# Substitutions in a minibinder against a Saliceae RNA polymerase subunit

Target, a DNA-directed RNA polymerase subunit from Saliceae (possibly one domain of it): MFFHIVLERNMQLHPRFFGRNLRENIVSKLMKDVEGTCSGRHGFVVAITGIENIGKGLIRDGTGFVTFPVKYQCVVFRPFKGEILEAVVTMVNKMGFFAEAGPVQIFVSNHLIPDDMEFQTGDMPNYTTSDGSVKIQKDSEVRLKIIGTRVDATEIFCIGTIKDDFLGVINDPANA

Starting minibinder, 70 residues: NIPRRPIDKVEDLMDTLRILVRRFNRERDYRLIREMKYLVEFIIKIMGDKREARRIAREILGEELAYLAN

Predicted structure:
């Protein structure tokens, strides 16, 4: 799920970046440091949308570096338990499959795959119905429900299920 | 103690996409390709008319990035 949020970060700059371009240098460094990263409990920072405030610089003892507190507006993505996501399968094995939905990595255990699907080995590992009508393999698109989340400093990892109504492979004309 | 506000309007996602496209065009930061793709996929998902959603997304993305909406 996407959110608007205001975050705060202490931006450390060397005095060689001071001058008429100071604000631009602070913002440029902020974007490079923050966009495309996880912010712990807040989720994945998709984009900075504005600068709310740049505070007064504080000189660090003995180094000459100056720290600027910056409040910035951004869009973040954070998955929640019960959220329905469309994901692309990245790997399949006998324990289940991995998929990605944006910055989120998802594992679906074989216990959370419908019972009528069986694991098939070979060059392209997959889960397939006995009549062959539905197949889950690398690059398959699936609709899944998040049942557990773990967000750490560098990544978002989730547990998902396709064992419910309207979940599973996305090739139904009603979904297209 | 920072409140977060859910994005419940597709226009907000489209505006975010425009920001990323402008930044990519200025800076050529290829890490933004993943973020732009995530926004495009979500915009297409939540709009009722998927053909129209793809058309609008391609318009925002421009010619070079239009493939993200395929």
């Amino acid at each position: 799920m996407f959110f608007h949020i205001v975050l705060e970060r202490n931006m450390q700059l060397h005095p060689r970046f001071f001058g008429r371009n100071l604000r631009e240098n602070i913002v440029s460094k902020l974007m490079k440091d923050v966009e495309g990263t996880c912010s712990g409990r807040h989720g994945f920072v998709v984009a900075i949308t504005g600068i709310e405030n740049i505070g007064k610089g504080l000189i660090r003892d003995g180094t000459g570096f100056v720290t600027f507190p910056v409040k910035y507006q951004c869009v973040v993505f954070r998955p929640f338990k019960g959220e329905i996501l469309e994901a692309v399968v990245t790997m399949v094995n006998k324990m289940g499959f991995f998929a990605e939905a944006g910055p989120v990595q998802i594992f679906v255990s074989n216990h959370l795959i419908p019972d009528d699907m069986e694991f098939q080995t070979g060059d392209m590992p997959n889960y397939t119905t006995s009549d062959g009508s539905v197949k889950i393999q690398k690059d398959s698109e699936v609709r899944l429900k998040i049942i557990g989340t773990r967000v750490d400093a560098t990544e978002i990892f989730c547990i998902g299920t396709i064992k419910d109504d309207f979940l599973g492979v996305i090739n139904d004309p009603a979904n297209a | 103690n920072i409140p977060r506000r859910p994005i419940d309007k597709v226009e907000d996602l489209m505006d975010t996409l425009r920001i990323l496209v402008r930044r990519f065009n200025r800076e050529r930061d290829y890490r933004l390709i993943r973020e732009m793709k995530y926004l495009v996929e979500f915009i297409i998902k939540i709009m009722g008319d998927k053909r129209e959603a793809r058309r609008i997304a391609r318009e925002i993305l421009g010619e070079e990035l239009a493939y993200l909406a395929n």

The site lay mostly on the target's strands. The binder's N-terminal loop ran alongside target Phe2 to Ile5, its first helix lay against target Ala47, Thr49 and Val75, and its second helix covered target Phe44, Val46 and the loop at Gly102 and Pro103. All structures and binding effects described here were computed, not measured.

Each round was compared with the parent sequence, meaning the best design up to that point.

## Round 1: E27D

The prediction marked E27D as probably a better binder, and it became the parent sequence. Neither glutamate nor the shorter aspartate at this first-helix position made a lasting target contact. Elsewhere, binder Arg34 gained packing against target Phe44 and binder Ile2 left target Leu7, so any benefit was presumably indirect.

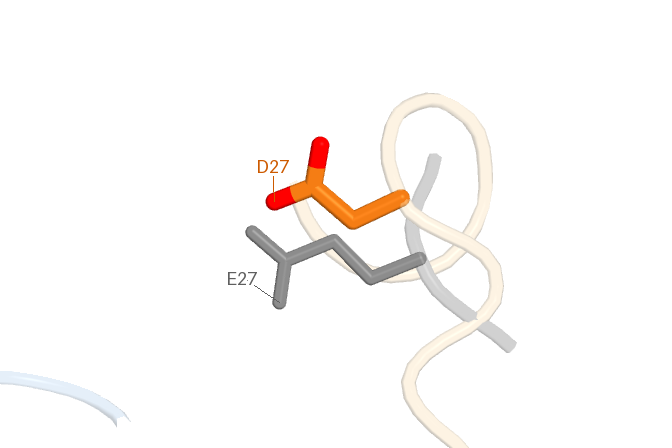
E27D, with the old side chain gray and the new one orange; target residues, blue in close-ups, are too distant to appear. Each close-up shows one of several predicted models, with close polar atoms joined by dashes; the discussion ignores those that don't recur across predictions.

## Round 2: R34E

The predicted effect of R34E on binding was strongly unfavorable. Arg34, in the binder's second helix, had hydrogen-bonded to the backbone of target Gly36 and rested against target Phe44. Glutamate did neither, and binder Glu35 also lost Phe44. A shorter, acidic side chain probably could not replace arginine's reach and hydrogen-bond donors.

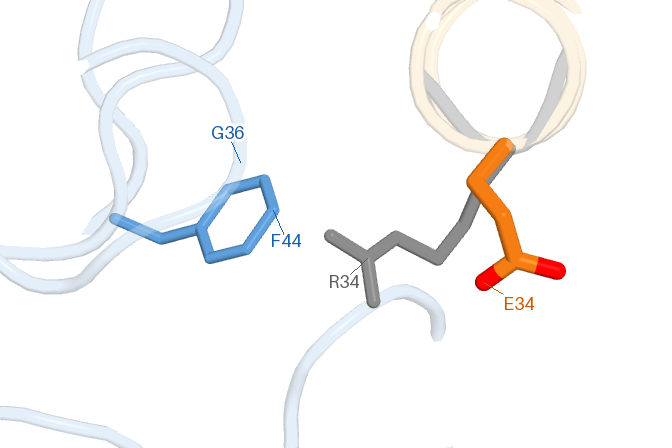
R34E with target Gly36 and Phe44.

## Round 3: V10A

With V10A introduced, the computed verdict was improved binding, and the substitution was kept. Binder position 10, in the first helix, had no stable target contact before or after. Binder Glu41 gained a hydrogen bond to the backbone of target Gly102, but the contacts did not reveal how the smaller side chain helped.

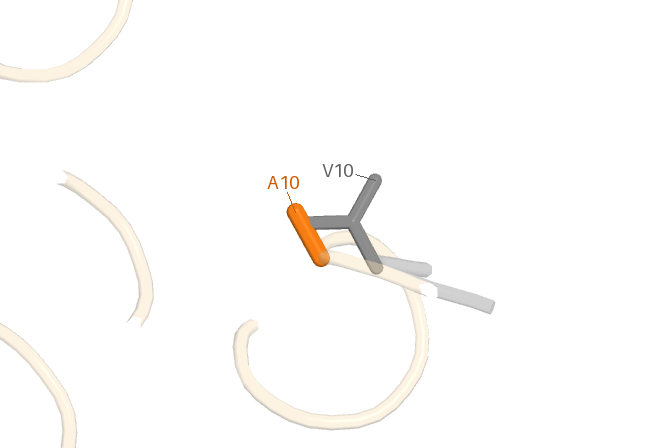
V10A, with no target residue near enough to draw.

## Round 4: E35K

E35K was predicted to give a much worse binder. Binder Glu35, in the second helix, had lain against target Phe44 and Val46. Lysine kept Val46 and formed a salt bridge with the target's own Glu35, but lost Phe44. Binder Arg34 also lost target Gly36 and Phe44, and binder Arg31 its hydrogen bond to target Lys32. These losses apparently outweighed the new charge pair.

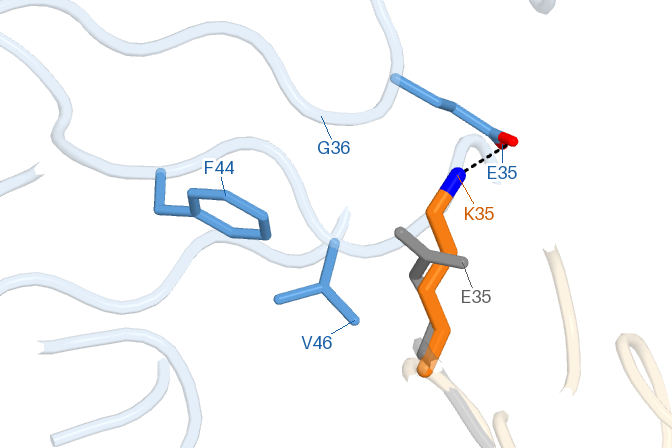
Binder E35K with target Glu35, Gly36, Phe44 and Val46.

## Round 5: E35L

For E35L, the modelled effect on binding was strongly unfavorable. Although leucine generally suits a hydrophobic patch, it held only target Val46 and lost Phe44. In the binder's first helix, Leu20 moved from target Ala47 to Val46, and Arg23 lost target Met31 and its hydrogen bond to the Ile48 backbone. A new salt bridge from binder Arg34 to target Glu100 seemingly did not compensate for this altered seating.

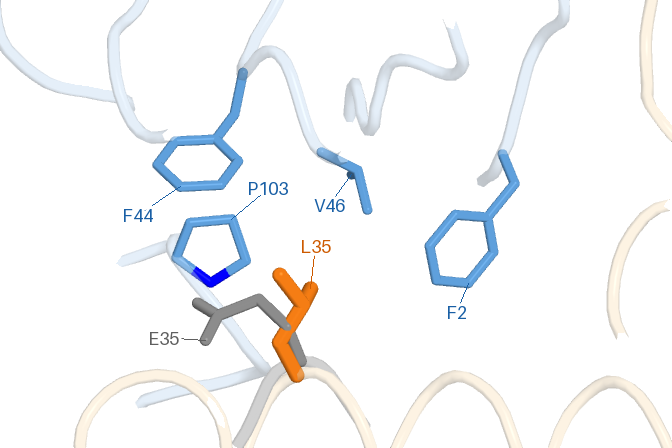
E35L, with the old binder laid onto the new pose, beside target Phe2, Phe44, Val46 and Pro103.

## Round 6: K45Y

Introducing K45Y impaired predicted binding. Lys45, in the binder's second helix, had packed against target Glu86 and hydrogen-bonded to its backbone. Tyrosine bonded to the backbone of target Ile84 instead and lay against Leu85 and Glu86. Binder Phe42 also reached target Leu85, and binder Lys50 paired with Glu86, so the contacts did not explain the decline.

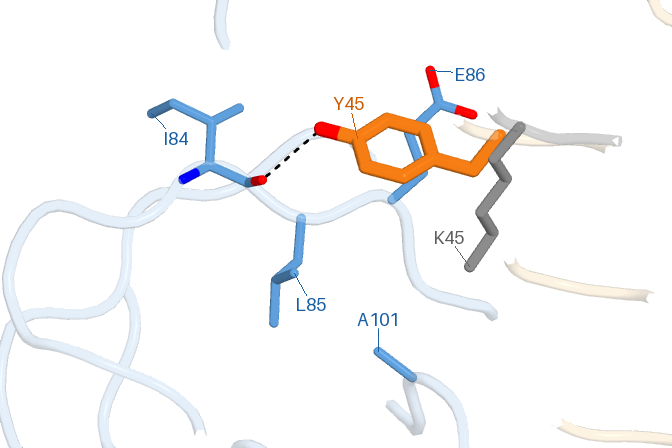
K45Y with target Ile84, Leu85, Glu86 and Ala101.

## Round 7: R34H

The prediction marked R34H as probably a far worse binder. Histidine kept neither the hydrogen bond to target Gly36 nor the contact with Phe44, and binder Phe42 lost target Ala101. Histidine can donate a hydrogen bond, but was likely too short to do so here.

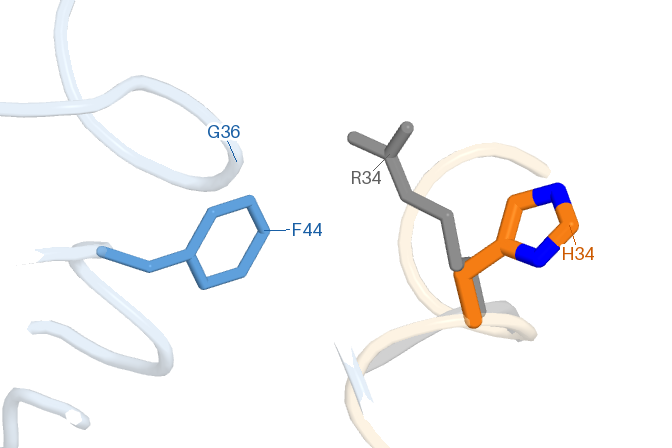
R34H with target Gly36 and Phe44.

## Round 8: R31H/E41S

The computed effect of R31H/E41S on binding was strongly unfavorable. In the binder's second helix, Arg31 had leaned on target Lys32 and hydrogen-bonded to its backbone, while Glu41 had bonded to the backbone of target Gly102. Neither shorter replacement held a target contact. Either loss could have been responsible, since the substitutions were not tried separately.

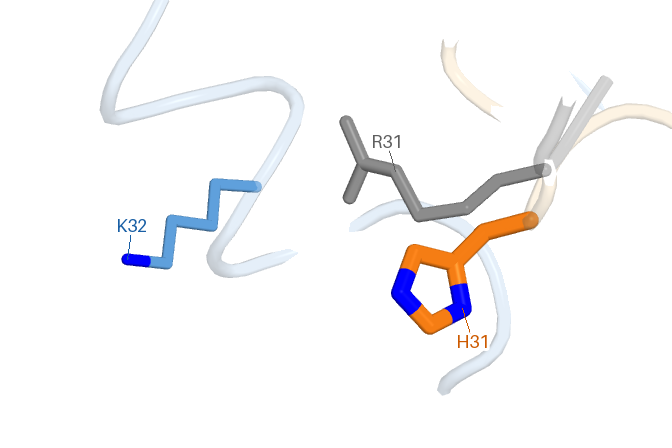
R31H with target Lys32.

## Round 9: R34Y

With R34Y in place, the verdict was a large impairment of predicted binding. Tyrosine only grazed target Gly102, abandoning Gly36 and Phe44. Binder Glu35, Glu41 and Phe42 also lost contacts with target Val46, Gly102 and Ala101, respectively. Glutamate, histidine and tyrosine had all fared badly here, suggesting a need for arginine's long, flexible chain and charged tip.

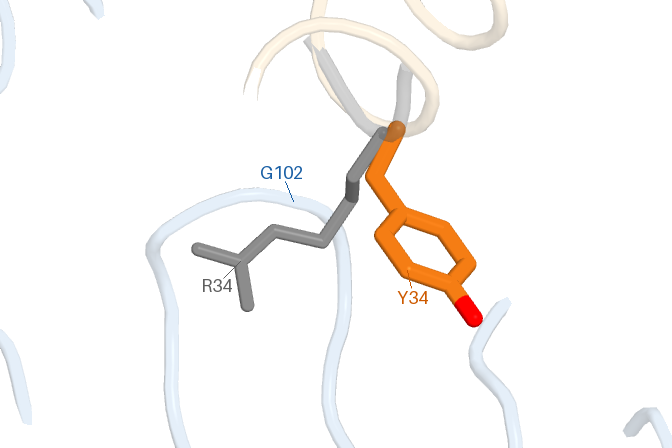
R34Y near target Gly102, with the old binder laid onto the new pose.

## Round 10: T16V/K50E

T16V/K50E was modelled as a much poorer binder. In the binder's first helix, valine met target Val75 just as Thr16 had. In the third helix, Lys50 had brushed target Asn175, whereas glutamate made no lasting contact. Binder Arg34 lost target Phe44, and binder Glu41 its bond to target Gly102. This round alone could not apportion the cost.

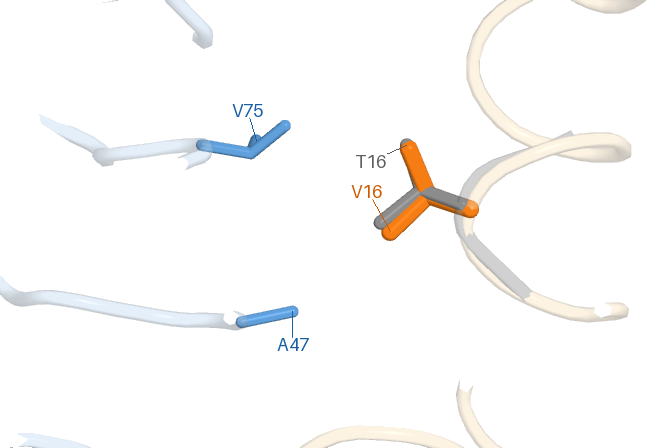
T16V, from the double substitution, with target Ala47 and Val75.

## Round 11: T16V

On its own, T16V had a strongly unfavorable predicted effect on binding. Contact with target Val75 persisted, but binder Glu35 and Leu39 lost target Val46, and binder Tyr38 traded target Phe44 for Phe2, Phe77 and Ala101. Replacing a hydroxyl with a methyl was thus enough for a large penalty, perhaps by changing how the helices sat. No hydrogen bond from that hydroxyl to the target had been seen.

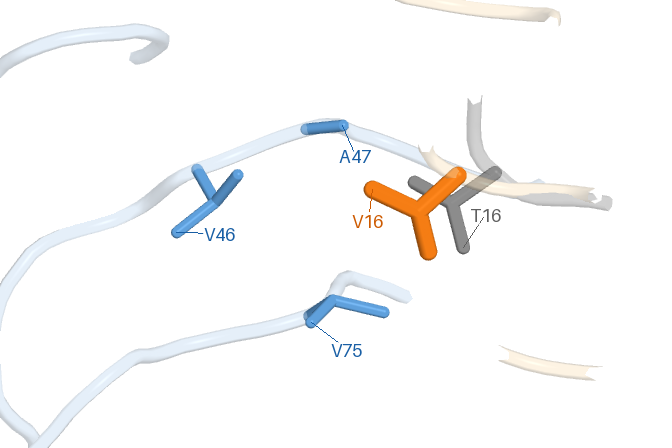
T16V with target Val46, Ala47 and Val75.

## Round 12: E35L/F42G

When E35L/F42G was introduced, the computed verdict was improved binding, and both substitutions joined the parent sequence. Binder Leu35 retained glutamate's packing against target Phe44 and Val46 and added target Glu35. Further along the second helix, binder Phe42 had contacted target Phe2, Phe77 and Ala101, while glycine only skimmed Phe2. Binder Lys45 gained a hydrogen bond to the backbone of target Ile84, and binder Lys50 a salt bridge with target Glu86. Hydrogen bonds to target Ile48 and Gly102 were lost, as was the contact between binder Leu39 and target Phe2.

E35L alone had fared far worse in the same parent sequence. Removing the bulky ring may have let the helix settle in a way that suited leucine, but F42G was never tried alone.

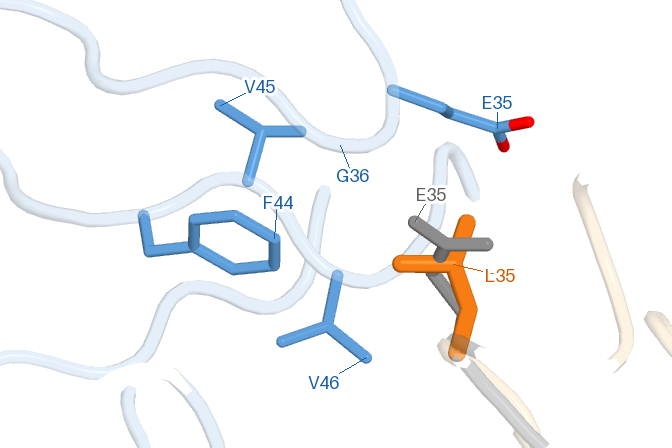
Binder E35L with target Glu35, Gly36, Phe44, Val45 and Val46.

## Round 13: N1Q/R54D

The prediction marked N1Q/R54D as probably a neutral change, and it was not kept. Binder Asn1, at the N-terminus, and Arg54, in the third helix, had only glancing contacts with target Arg41 and Asn175, respectively. Both replacements lost them, suggesting that these peripheral positions contributed little. The salt bridge from binder Lys50 to target Glu86 also disappeared without evident cost.

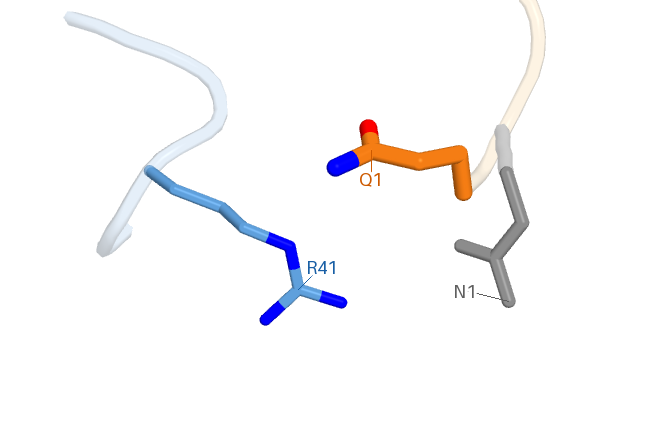
N1Q with target Arg41.

## Round 14: K50R/R54F

The predicted effect of K50R/R54F on binding was essentially null, so the parent sequence stood. In the binder's third helix, Arg50 preserved the positive charge and the salt bridge with target Glu86, though not lysine's packing against Asn175. Binder Phe54 found no stable partner, which again suggested a marginal position.

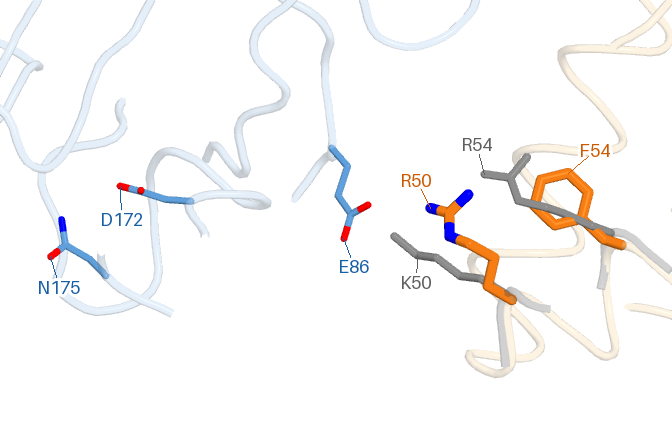
K50R/R54F with target Glu86, Asp172 and Asn175.

## Round 15: L13R

Introducing L13R severely impaired predicted binding. Leu13, in the binder's first helix, had sat against the ring of target Phe2. Arginine held no target contact and the pose shifted, with binder Leu20 moving from target Ala47 to Val46 and binder Arg31 leaving target Lys32. A long, charged side chain was probably a poor match for this hydrophobic spot.

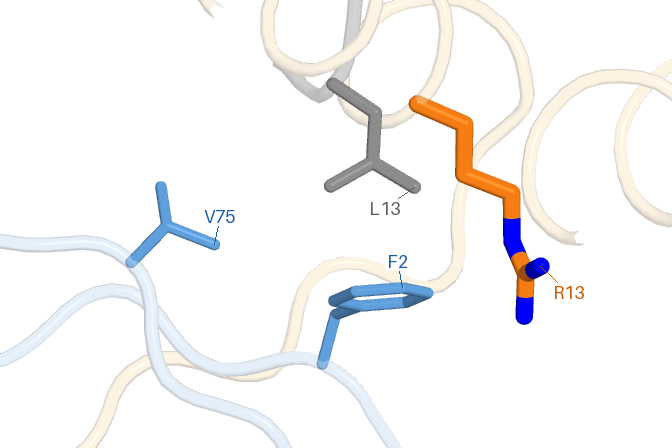
L13R with target Phe2 and Val75.

## Round 16: L32E

L32E was computed to be a roughly neutral change and was not carried forward. Leu32, in the binder's second helix, had scarcely reached target Glu35, and glutamate placed a like charge near it. Binder Arg31 lost target Lys32, while binder Arg23 regained its hydrogen bond to the backbone of target Ile48. Any repulsion appeared to be weak or offset.

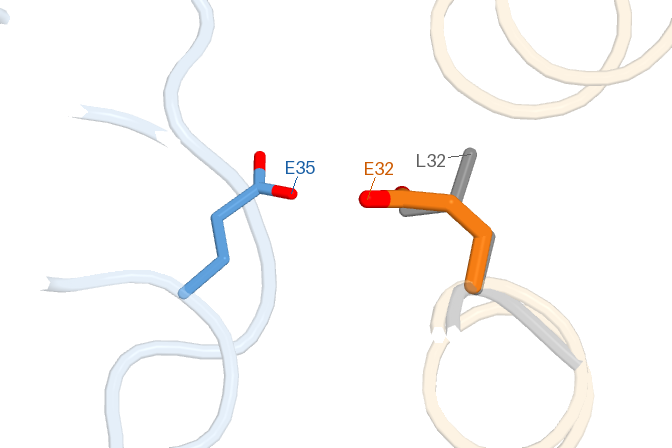
L32E with target Glu35.

## Round 17: R4W

For R4W, the modelled effect on binding was about null, leaving the parent sequence unchanged. Arg4, in the binder's N-terminal loop, had packed against target Phe3 and Ile5 and hydrogen-bonded to the Arg41 backbone, close to the like charge of target Arg78. Tryptophan kept that packing and spread over target Arg41, His42, Val76 and Arg78. Broader contact and relief of repulsion may have merely balanced the lost hydrogen bond.

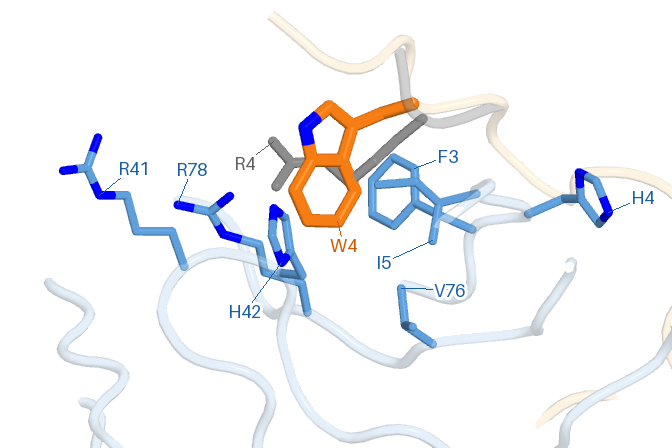
R4W with target Phe3, His4, Ile5, Arg41, His42, Val76 and Arg78.

## Round 18: T16K/K50N

With T16K/K50N, the computed verdict was a large impairment of binding. Binder Lys16 kept threonine's contact with target Val75 and also reached Thr49, while binder Asn50 lost both the salt bridge with target Glu86 and the packing against Asn175. A charge beside hydrophobic Val75 may have been costly, as may the losses at position 50, but neither substitution was isolated.

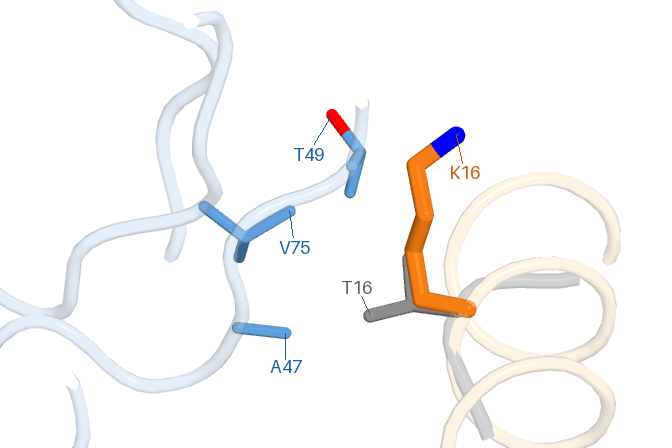
T16K with target Ala47, Thr49 and Val75.

## The resulting design

The best design overall carried V10A/E27D/E35L/F42G: NIPRRPIDKAEDLMDTLRILVRRFNRDRDYRLIRLMKYLVEGIIKIMGDKREARRIAREILGEELAYLAN

It was predicted to bind far better than the starting sequence, and its interface was modelled with confidence.

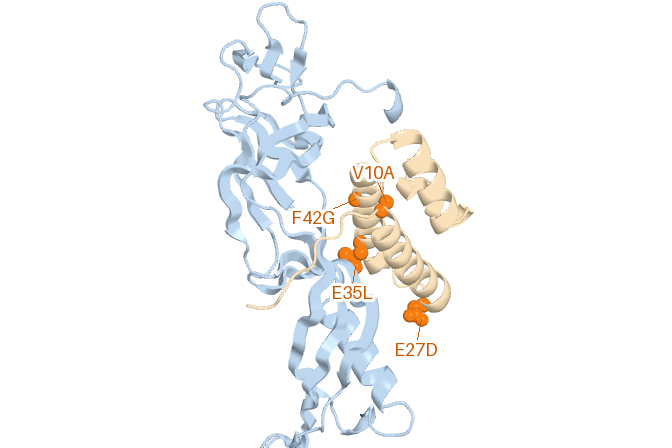
The final complex, with the target pale blue, the binder pale orange and the side chains that differ from the start as orange spheres.

## What this target wants from a binder

The predictions favored a loop paired with the target's first strand, with binder Arg5 and Ile7 making backbone hydrogen bonds to target His4 and Phe2. Binder position 4 accepted arginine or tryptophan over target Phe3 and Ile5. In the first helix, they favored hydrophobic Leu13 against target Phe2 and small, polar Thr16 against target Val75. Binder Ile19, Leu20, Arg23, Tyr38 and Leu39 also lined the interface but were never varied.

In the binder's second helix, the preference was for arginine at 34 to reach target Gly36 and Phe44, and for leucine at 35 over target Phe44 and Val46, though only when paired with glycine at 42. The best design placed positive side chains at binder positions 45 and 50, facing target Glu83 and Glu86.

The predictions disfavored arginine at binder position 13, valine at 16, lysine at 35, tyrosine at 45 and every replacement tried for Arg34, along with the pairs R31H/E41S and T16K/K50N. They did not reliably reward an added salt bridge or a larger side chain, particularly when neighboring contacts were lost in exchange.